Tuning a nanobody against a Sulfurimonas protein

The target was an N-terminal domain-containing protein from Sulfurimonas sp., possibly just one domain of it: MQTQNNNTTEQRHYRKTVIELYTEAVDKVTSSRLSAQQVSASGNNFTGLNNNILANAQKELGYKSNVWFTEKQMQEQNLVQIDEDNYGVILFSTYLKDIEGTNRKEKALRFYKVFNKDALETIPL

The starting nanobody was: QVQLQESGGGLVQAGGSLRLSCAASGTTSGITYMGWYRQAPGKERELVASIRSDGSTDYADSVKGRFTISRDNAKNTVYLQMNSLKPEDTAVYYCAVVGPNRYNPFLRVRYWGQGTQVTVSS

In silico complex, binder last:
């Protein structure tokens, strides 16, 4: 991952690889078995591992809302964090990455962050 | 990160005036919004006045014509001039700013001051 990618200062702040983060998330979800439905700010249902990560986070952190915002969605809707130290919840996605020196592609794993609606507030206009 | 230092609260007779100040320090270049909120006993915290980086202001209806928000860009300080004070203005007044998150400067956070008590006696 180059500096123009999602390898931001926040990703390096965790000091863990995406694979390490993924493994930890799977272990936690497997032990908790929580699966209550979670919803994106755009109204789409989360599925699979990501849904269960969020179901677990919702219960563990005491959130009443099941709605989650990405950083981009927060910017688009003028939402700010209530607590500066809330790092959000890490979710995972896959993308197709060119295999160097070939015309083939392989799946690669990346992470992104979402923030519960209850951890956010609107900037008054 | 942004730190806020409030001053200017106190006890004043009805019809009097107070001037609240809030000085912001730290990463102040990213502040896009500064404002005052108040919370009276038994009530929810409410916006009193705000000023944005473009100079635009907004006021709660209950204070229009009596309160004036201003800022001193050189000092990173916001002021609330409160005139014609009424007992119903009695509250804890909080300074708030919106600025960059300490760990991710592209995210925004509302930072709060500690609050300053304003008590208006009749």
């Amino acid at each position: 991952m180059q500096t123009q990618n999602n390898n931001t200062t926040e990703q390096r702040h965790y000091r863990k690889t995406v694979i390490e983060l993924y493994t930890e998330a799977v272990d936690k979800v497997t032990s908790s078995r929580l699966s209550a439905q979670q919803v994106s700010a755009s109204g789409n249902n989360f599925t699979g591992l990501n849904n269960n990560i969020l179901a677990n986070a919702q219960k563990e952190l005491g959130y009443k809302s099941n709605v989650w915002f990405t950083e981009k969605q927060m910017q688009e809707q003028n939402l700010v964090q209530i607590d500066e130290d809330n790092y959000g919840v890490i979710l995972f996605s896959t993308y197709l990455k060119d295999i160097e020196g070939t015309n083939r592609k392989e799946k690669a794993l990346r992470f992104y962050k979402v923030f519960n609606k209850d951890a956010l507030e609107t900037i008054p206009l | 990160q942004v730190q806020l230092q409030e001053s200017g609260g106190g006890l004043v007779q009805a019809g009097g005036s107070l001037r609240l100040s809030c000085a912001a320090s730290g990463t102040t270049s990213g502040i896009t919004y500064m404002g005052w909120y108040r919370q009276a006993p038994g009530k929810e915290r409410e916006l009193v006045a705000s000023i944005r980086s473009d100079g635009s202001t907004d006021y709660a209806d209950s204070v229009k014509g009596r309160f004036t928000i201003s800022r001193d860009n050189a000092k990173n300080t916001v002021y609330l001039q409160m005139n014609s004070l009424k007992p119903e203005d009695t509250a804890v007044y909080y300074c708030a700013v919106v600025g960059p998150n300490r760990y991710n400067p592209f995210l925004r956070v509302r930072y709060w001051g500690q609050g300053t008590q304003v008590t208006v006696s009749s």

The site spanned the target's helical Glu71, Met74 and Gln75, the stretch from Val80 to Tyr87, and the tail from Glu121 to Leu125, mixing acidic side chains with nonpolar patches. The nanobody met it mainly through CDR3. Numbering is sequential along each chain, with no antibody scheme applied.

All structures and binding effects here were computed, and none was measured. Each design added mutations to the baseline, the best binder up to that point.

1. The first design was p.Tyr33Trp + p.Val109Ala. In CDR1, Tyr33 had rested on target Ile123 and Pro124, while Val109 in CDR3 lay against target Gln81 and Glu84. The pair was predicted to tighten binding and became the baseline. Trp33 stayed on Ile123 and hydrogen-bonded to the Pro124 backbone, Ala109 kept valine's contacts, and binder Arg52 gained a bond to the target's Leu125 backbone. A better hold on the tail may explain the gain, though neither mutation was tested alone.

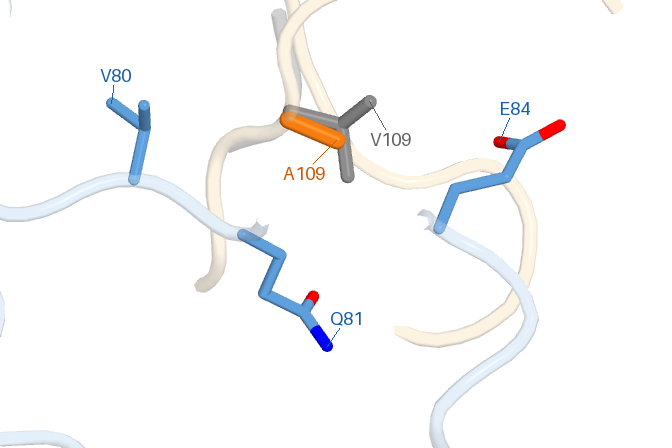
The p.Val109Ala mutation near target Val80, Gln81 and Glu84, with the old side chain gray, the new one orange and target residues blue. In every panel, a dashed line is a polar contact in that particular model; only those that persist from model to model count as bonds in the text.

2. Next came p.Val98Thr + p.Leu107Met, both in CDR3. Val98 had touched target Val80 and Ile123, and Leu107 had nestled against target Glu71, Met74 and Phe115. In the model, the pair was very harmful to binding. No reliable pose emerged, so the cause is uncertain, but threonine's hydroxyl may have suited its nonpolar neighbors poorly.

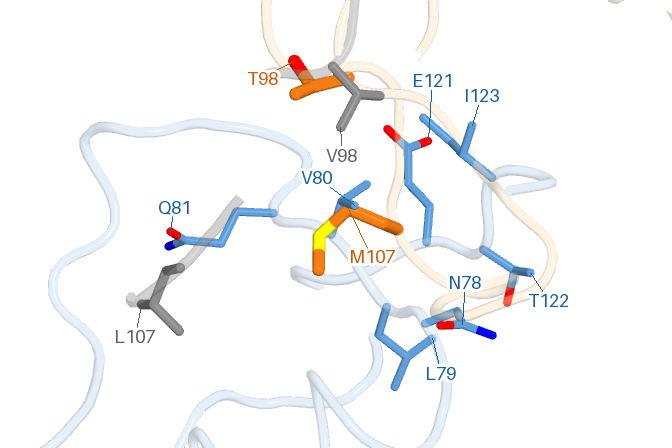
The p.Val98Thr + p.Leu107Met variant laid onto the earlier pose, near target Val80, Gln81, Glu121 and Ile123.

3. In p.Val98Tyr + p.Tyr103Leu, the valine between target Val80 and Ile123 changed along with a CDR3 tyrosine that had hydrogen-bonded to target Asp85 and leaned on Tyr87. Estimated affinity was close to the baseline's, and the pair was not kept. The pose shifted: Tyr98 added contacts with target Pro124 and Glu121, including a hydrogen bond to the latter, while Leu103 kept only Tyr87. Binder Arg102 also let go of target Glu84, so gains and losses may have canceled.

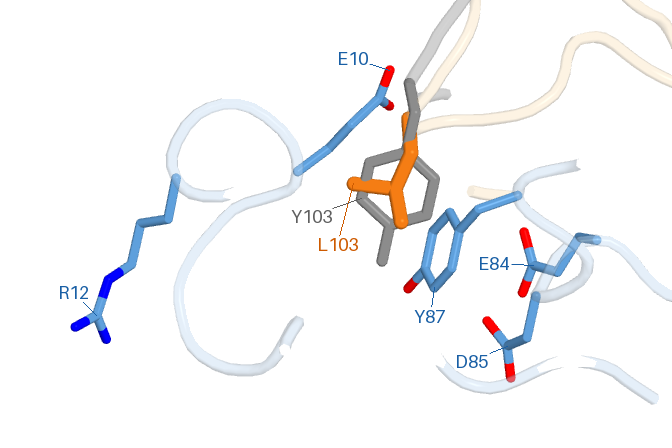
The p.Tyr103Leu mutation near target Glu84, Asp85 and Tyr87.

4. The mutation p.Arg110Leu replaced a CDR3 arginine that had formed a salt bridge with target Glu121, touched Ile123 and paired backbone to backbone with Gln81. It was expected to strengthen binding and was carried forward. Leu110 kept the backbone pairing and settled against target Val80, Ile82 and Glu121, while binder Trp112 gained a hydrogen bond to the Ile82 backbone. Covering nonpolar surface was apparently worth more here than the salt bridge.

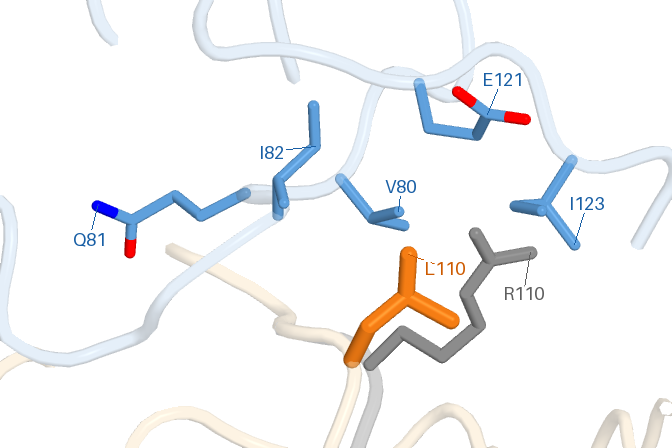
The p.Arg110Leu mutation among target Val80, Gln81, Ile82, Glu121 and Ile123.

5. With p.Leu110Val, the side chain lying across target Val80, Ile82 and Glu121 was shortened. The computed effect on binding was severely harmful, so leucine stayed. Val110 kept Val80 and the backbone pairing but reached neither Ile82 nor Glu121, and binder Trp112 lost its bond. Valine was probably too short to span the patch.

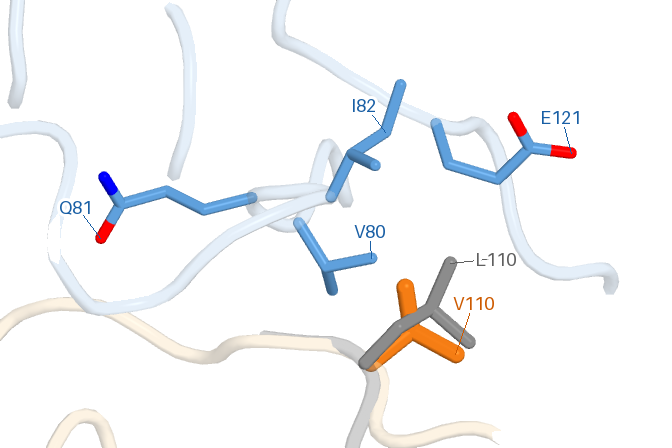
The p.Leu110Val mutation near target Val80, Gln81, Ile82 and Glu121.

6. The pair p.Asn101Val + p.Arg108Tyr altered two CDR3 residues. Asn101 had hydrogen-bonded to target Gln81 and the Glu84 backbone, while Arg108 touched target Val80 and paired with the Gln81 backbone. Estimated affinity fell far below the baseline's. Tyr108 preserved arginine's contacts, but Val101 lost asparagine's hydrogen bonds, and binder Arg102 came away from Glu84. Losing that polar network is a plausible cause, although the tyrosine may have contributed.

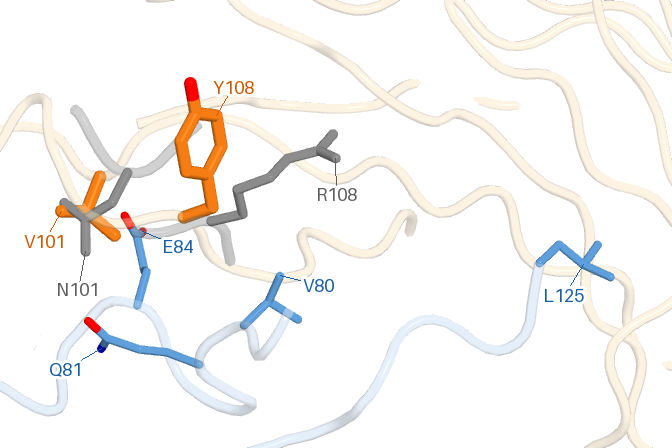
The p.Asn101Val + p.Arg108Tyr mutations near target Val80, Gln81, Glu84 and Leu125.

7. In p.Val98Glu + p.Arg108Ser, both original residues had touched target Val80, with Val98 also on Ile123 and Arg108 paired with Gln81. The combination was predicted to weaken binding greatly, and the complex could not be modelled with confidence. One mutation added a negative charge and the other removed a positive one, which probably suited this acidic site badly.

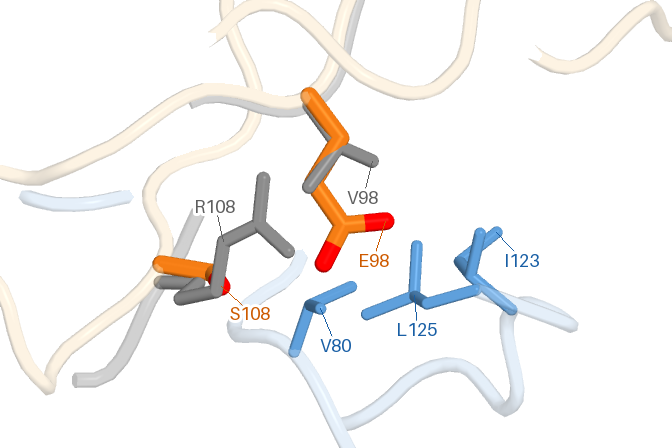
The p.Val98Glu + p.Arg108Ser variant laid onto the earlier pose, near target Val80, Ile123 and Leu125.

8. The single mutation p.Leu107Asp changed the residue tucked against target Glu71, Met74 and Phe115. For predicted binding it was highly damaging, and no trustworthy pose was found. Aspartate would put a charge against nonpolar side chains and beside another acid, likely a double penalty.

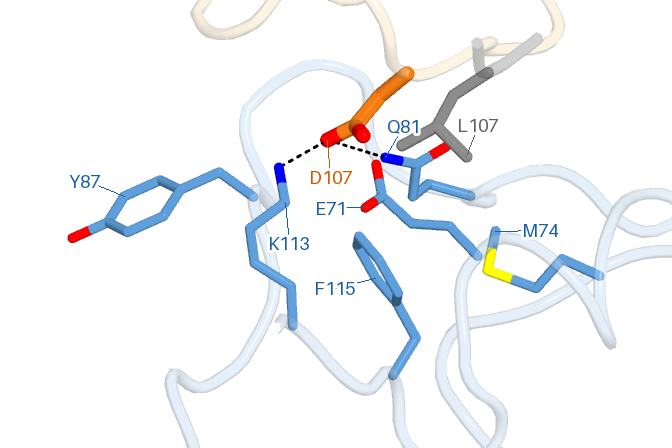
The p.Leu107Asp mutation with target Glu71, Met74, Gln81, Lys113 and Phe115.

9. Then came p.Phe106Leu, at a CDR3 residue whose link to target Gln75 was a backbone hydrogen bond. The variant's estimated affinity was about the same as the baseline's, and it was not adopted. Leu106 only grazed Gln75, and binder Leu107 slipped off target Phe115. Those contacts, and the aromatic ring, seemed to matter little in this setting.

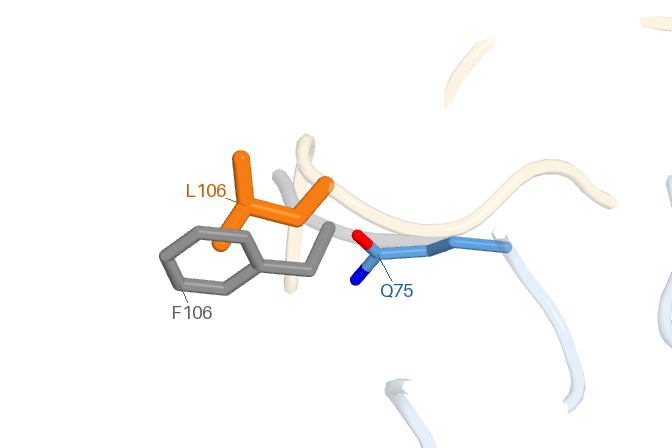
The p.Phe106Leu mutation beside target Gln75.

10. The design p.Leu107Val + p.Tyr111Phe trimmed two CDR3 side chains. Leu107 had contacted target Glu71, Met74 and Phe115, and Tyr111 had both rested on and hydrogen-bonded to target Glu84. Binding was predicted to tighten, making this the new baseline. Val107 traded Phe115 for target Gln81, Phe111 stayed on Glu84 without the hydrogen bond, and binder Phe106 gained contact with Glu71. The loop may have seated better against the helix, but the credit cannot be divided.

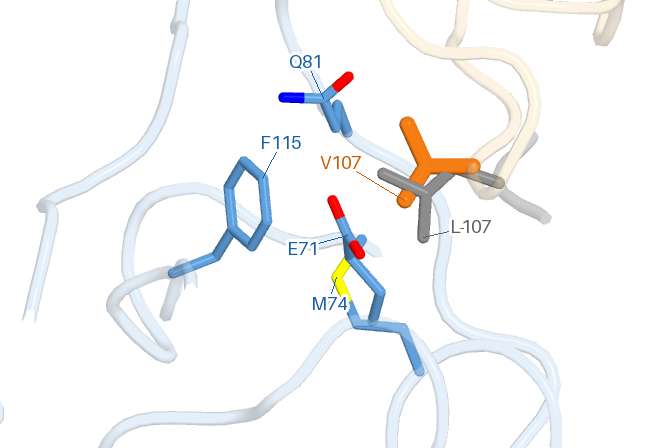
The p.Leu107Val mutation among target Glu71, Met74, Gln81 and Phe115.

11. In CDR2, p.Arg52Glu + p.Asp58Glu replaced an arginine that had held target Leu125 through packing and a backbone hydrogen bond, and an aspartate that only brushed target Pro124. The modelled effect on binding was very harmful. The pose moved, neither glutamate found a lasting contact, and the binder's framework residues Tyr37 and Arg45 lost their bonds to target Glu121. Reversing the charge beside the target's tail probably released an anchor.

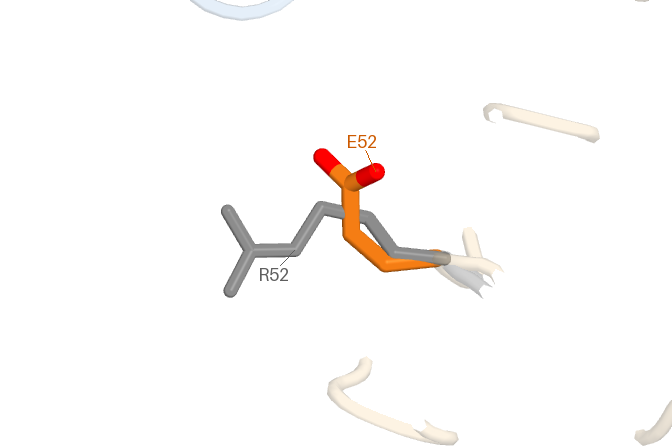
The p.Arg52Glu mutation with the old binder laid onto the new pose, where no target residue is close enough to be drawn.

12. In p.Asp58Trp + p.Phe111Ile, Asp58 had scarcely reached target Pro124, while Phe111 lay on target Glu84. Estimated affinity was lower than the baseline's. Trp58 now pressed against Pro124 and Ile111 still touched Glu84, but neighboring CDR3 contacts rearranged and binder Phe106 left target Glu71. The contacts do not clearly explain the loss.

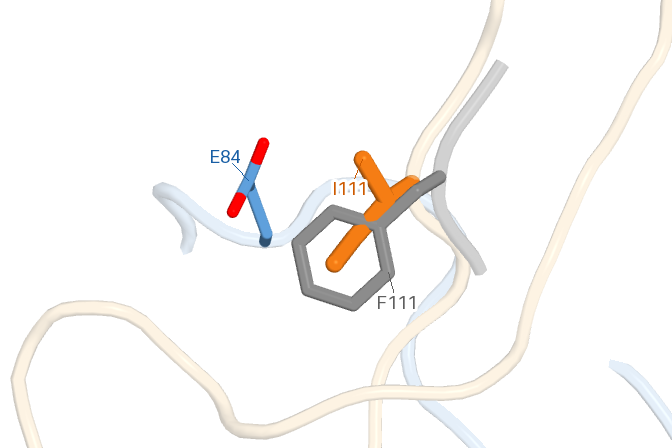
The p.Phe111Ile mutation beside target Glu84.

13. The pair p.Asn104Asp + p.Phe106Leu faced the target's helix. Asn104 in CDR3 had hydrogen-bonded to target Glu71, and Phe106 had touched Glu71 and bonded through its backbone to Gln75. Together the mutations were expected to weaken binding. Asp104 gained a salt bridge with target Lys113 but sat close to the negative Glu71, while Leu106 kept only the Gln75 bond. Repulsion is the likelier cause, since Leu106 was tolerated in design 9, albeit on an earlier baseline.

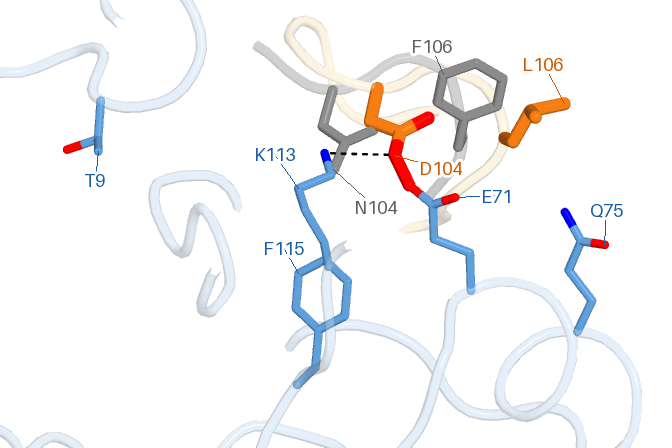
The p.Asn104Asp + p.Phe106Leu mutations near target Glu71, Gln75, Lys113 and Phe115.

14. With p.Val107Leu + p.Leu110Arg, two starting residues returned. Val107 had touched target Glu71, Met74 and Gln81, and Leu110 had covered target Val80, Ile82 and Glu121. The reversal was strongly detrimental to computed binding. Leu107 regained target Phe115. Arg110 recovered its Glu121 salt bridge but left Val80 and Ile82, and binder Tyr37 and Arg45 lost their bonds to Glu121. As in design 4, leucine seemed the better fit at 110, though position 107 may have shared in the loss.

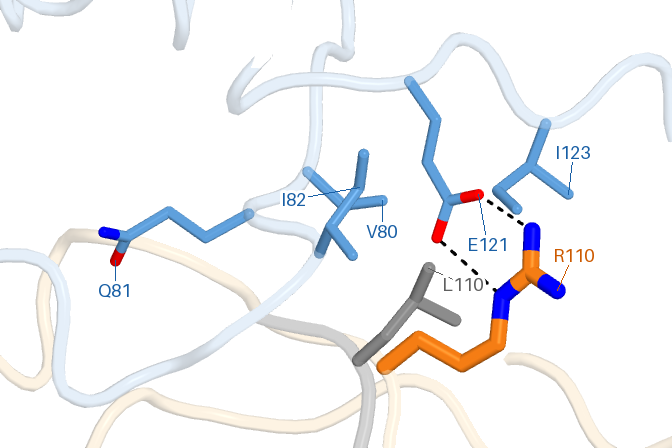
The p.Leu110Arg mutation near target Val80, Gln81, Ile82, Glu121 and Ile123.

15. The mutation p.Ala109Lys changed the small residue lying against target Gln81 and Glu84. Its estimated affinity was far lower than the baseline's. Lys109 touched target Asp83 and Glu84 without forming a salt bridge, and binder Leu110 lost Val80 and Ile82. Despite the nearby acids, the long side chain probably disturbed its neighbor's packing.

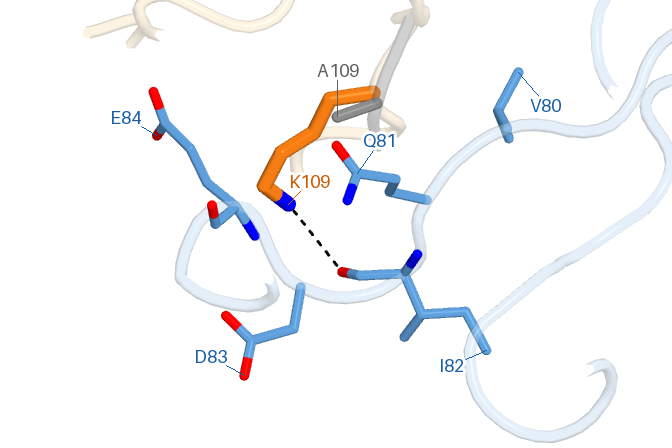
The p.Ala109Lys mutation alongside the target stretch from Val80 to Glu84.

16. In p.Ala109Val + p.Leu110Ile, Ala109 had sat on target Gln81 and Glu84, and Leu110 on target Val80, Ile82 and Glu121. The pair was predicted to make little difference to binding, and the baseline stood. Val109 kept alanine's contacts. Ile110 lost Ile82, as did binder Trp112, but unlike the valine of design 5 it still spanned Val80 and Glu121. That reach may matter more than the Ile82 contact itself.

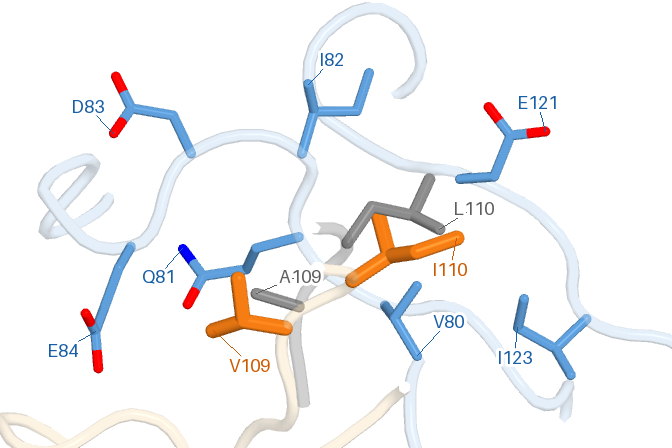
The p.Ala109Val + p.Leu110Ile mutations near target Val80, Gln81, Ile82, Glu84 and Glu121.

17. The pair p.Asn104Ser + p.Arg108Ile replaced the asparagine bonded to target Glu71 and the arginine paired with the target's Gln81 backbone. In the model, it did great harm to binding. Ser104 hardly reached Glu71, while Ile108 kept the pairing and added target Val80. Binder Asn101 also lost target Glu84, and binder Val98 moved from target Ile123 to Leu125. The lost hydrogen bond, the lost positive charge or both could be responsible.

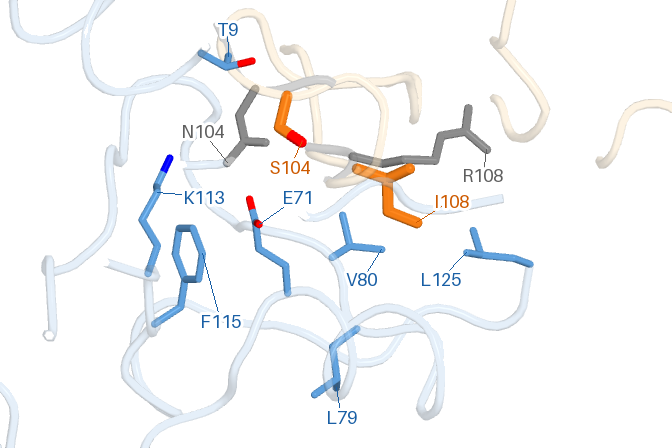
The p.Asn104Ser + p.Arg108Ile mutations near target Glu71, Val80, Lys113 and Leu125.

The best overall was design 10, which carried p.Tyr33Trp + p.Leu107Val + p.Val109Ala + p.Arg110Leu + p.Tyr111Phe. It was predicted to bind far better than the starting nanobody, with a confidently modelled interface.

Its sequence was: QVQLQESGGGLVQAGGSLRLSCAASGTTSGITWMGWYRQAPGKERELVASIRSDGSTDYADSVKGRFTISRDNAKNTVYLQMNSLKPEDTAVYYCAVVGPNRYNPFVRALFWGQGTQVTVSS

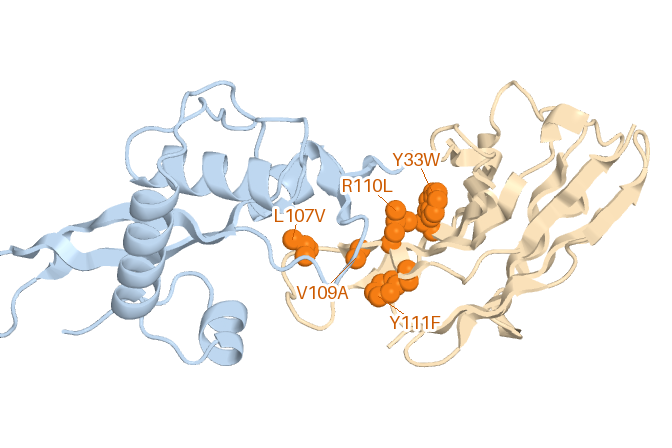
The final complex, with the target pale blue, the binder pale orange and the side chains that differ from the start as orange spheres.

For this target, the predictions favor a CDR3 that pairs with the Gln81 backbone through binder positions 108 and 110 and places nonpolar side chains around that pairing. Position 110 did best with enough nonpolar reach to span target Val80 and Glu121, as leucine and isoleucine had. Position 109 suited alanine or valine, and 107 a compact hydrophobic residue against target Met74. The favored binder also had valine at 98 and an aromatic ring at 111, on target Glu84.

Around that core, the predictions favor keeping the binder's polar anchors: Asn101 and Arg102 at target Glu84, Asn104 at target Glu71, and Tyr37 and Arg45 at target Glu121, with Trp33 and Arg52 holding the tail. Arg108 also looks worth keeping. Much of this evidence came from paired mutations, so individual roles remain inferences.

The predictions argue against aspartate at 107, valine or arginine at 110, and lysine at 109. Every design that added a negative charge, at 52, 98, 104 or 107, was computed to bind worse, and a new salt bridge did not guarantee a gain.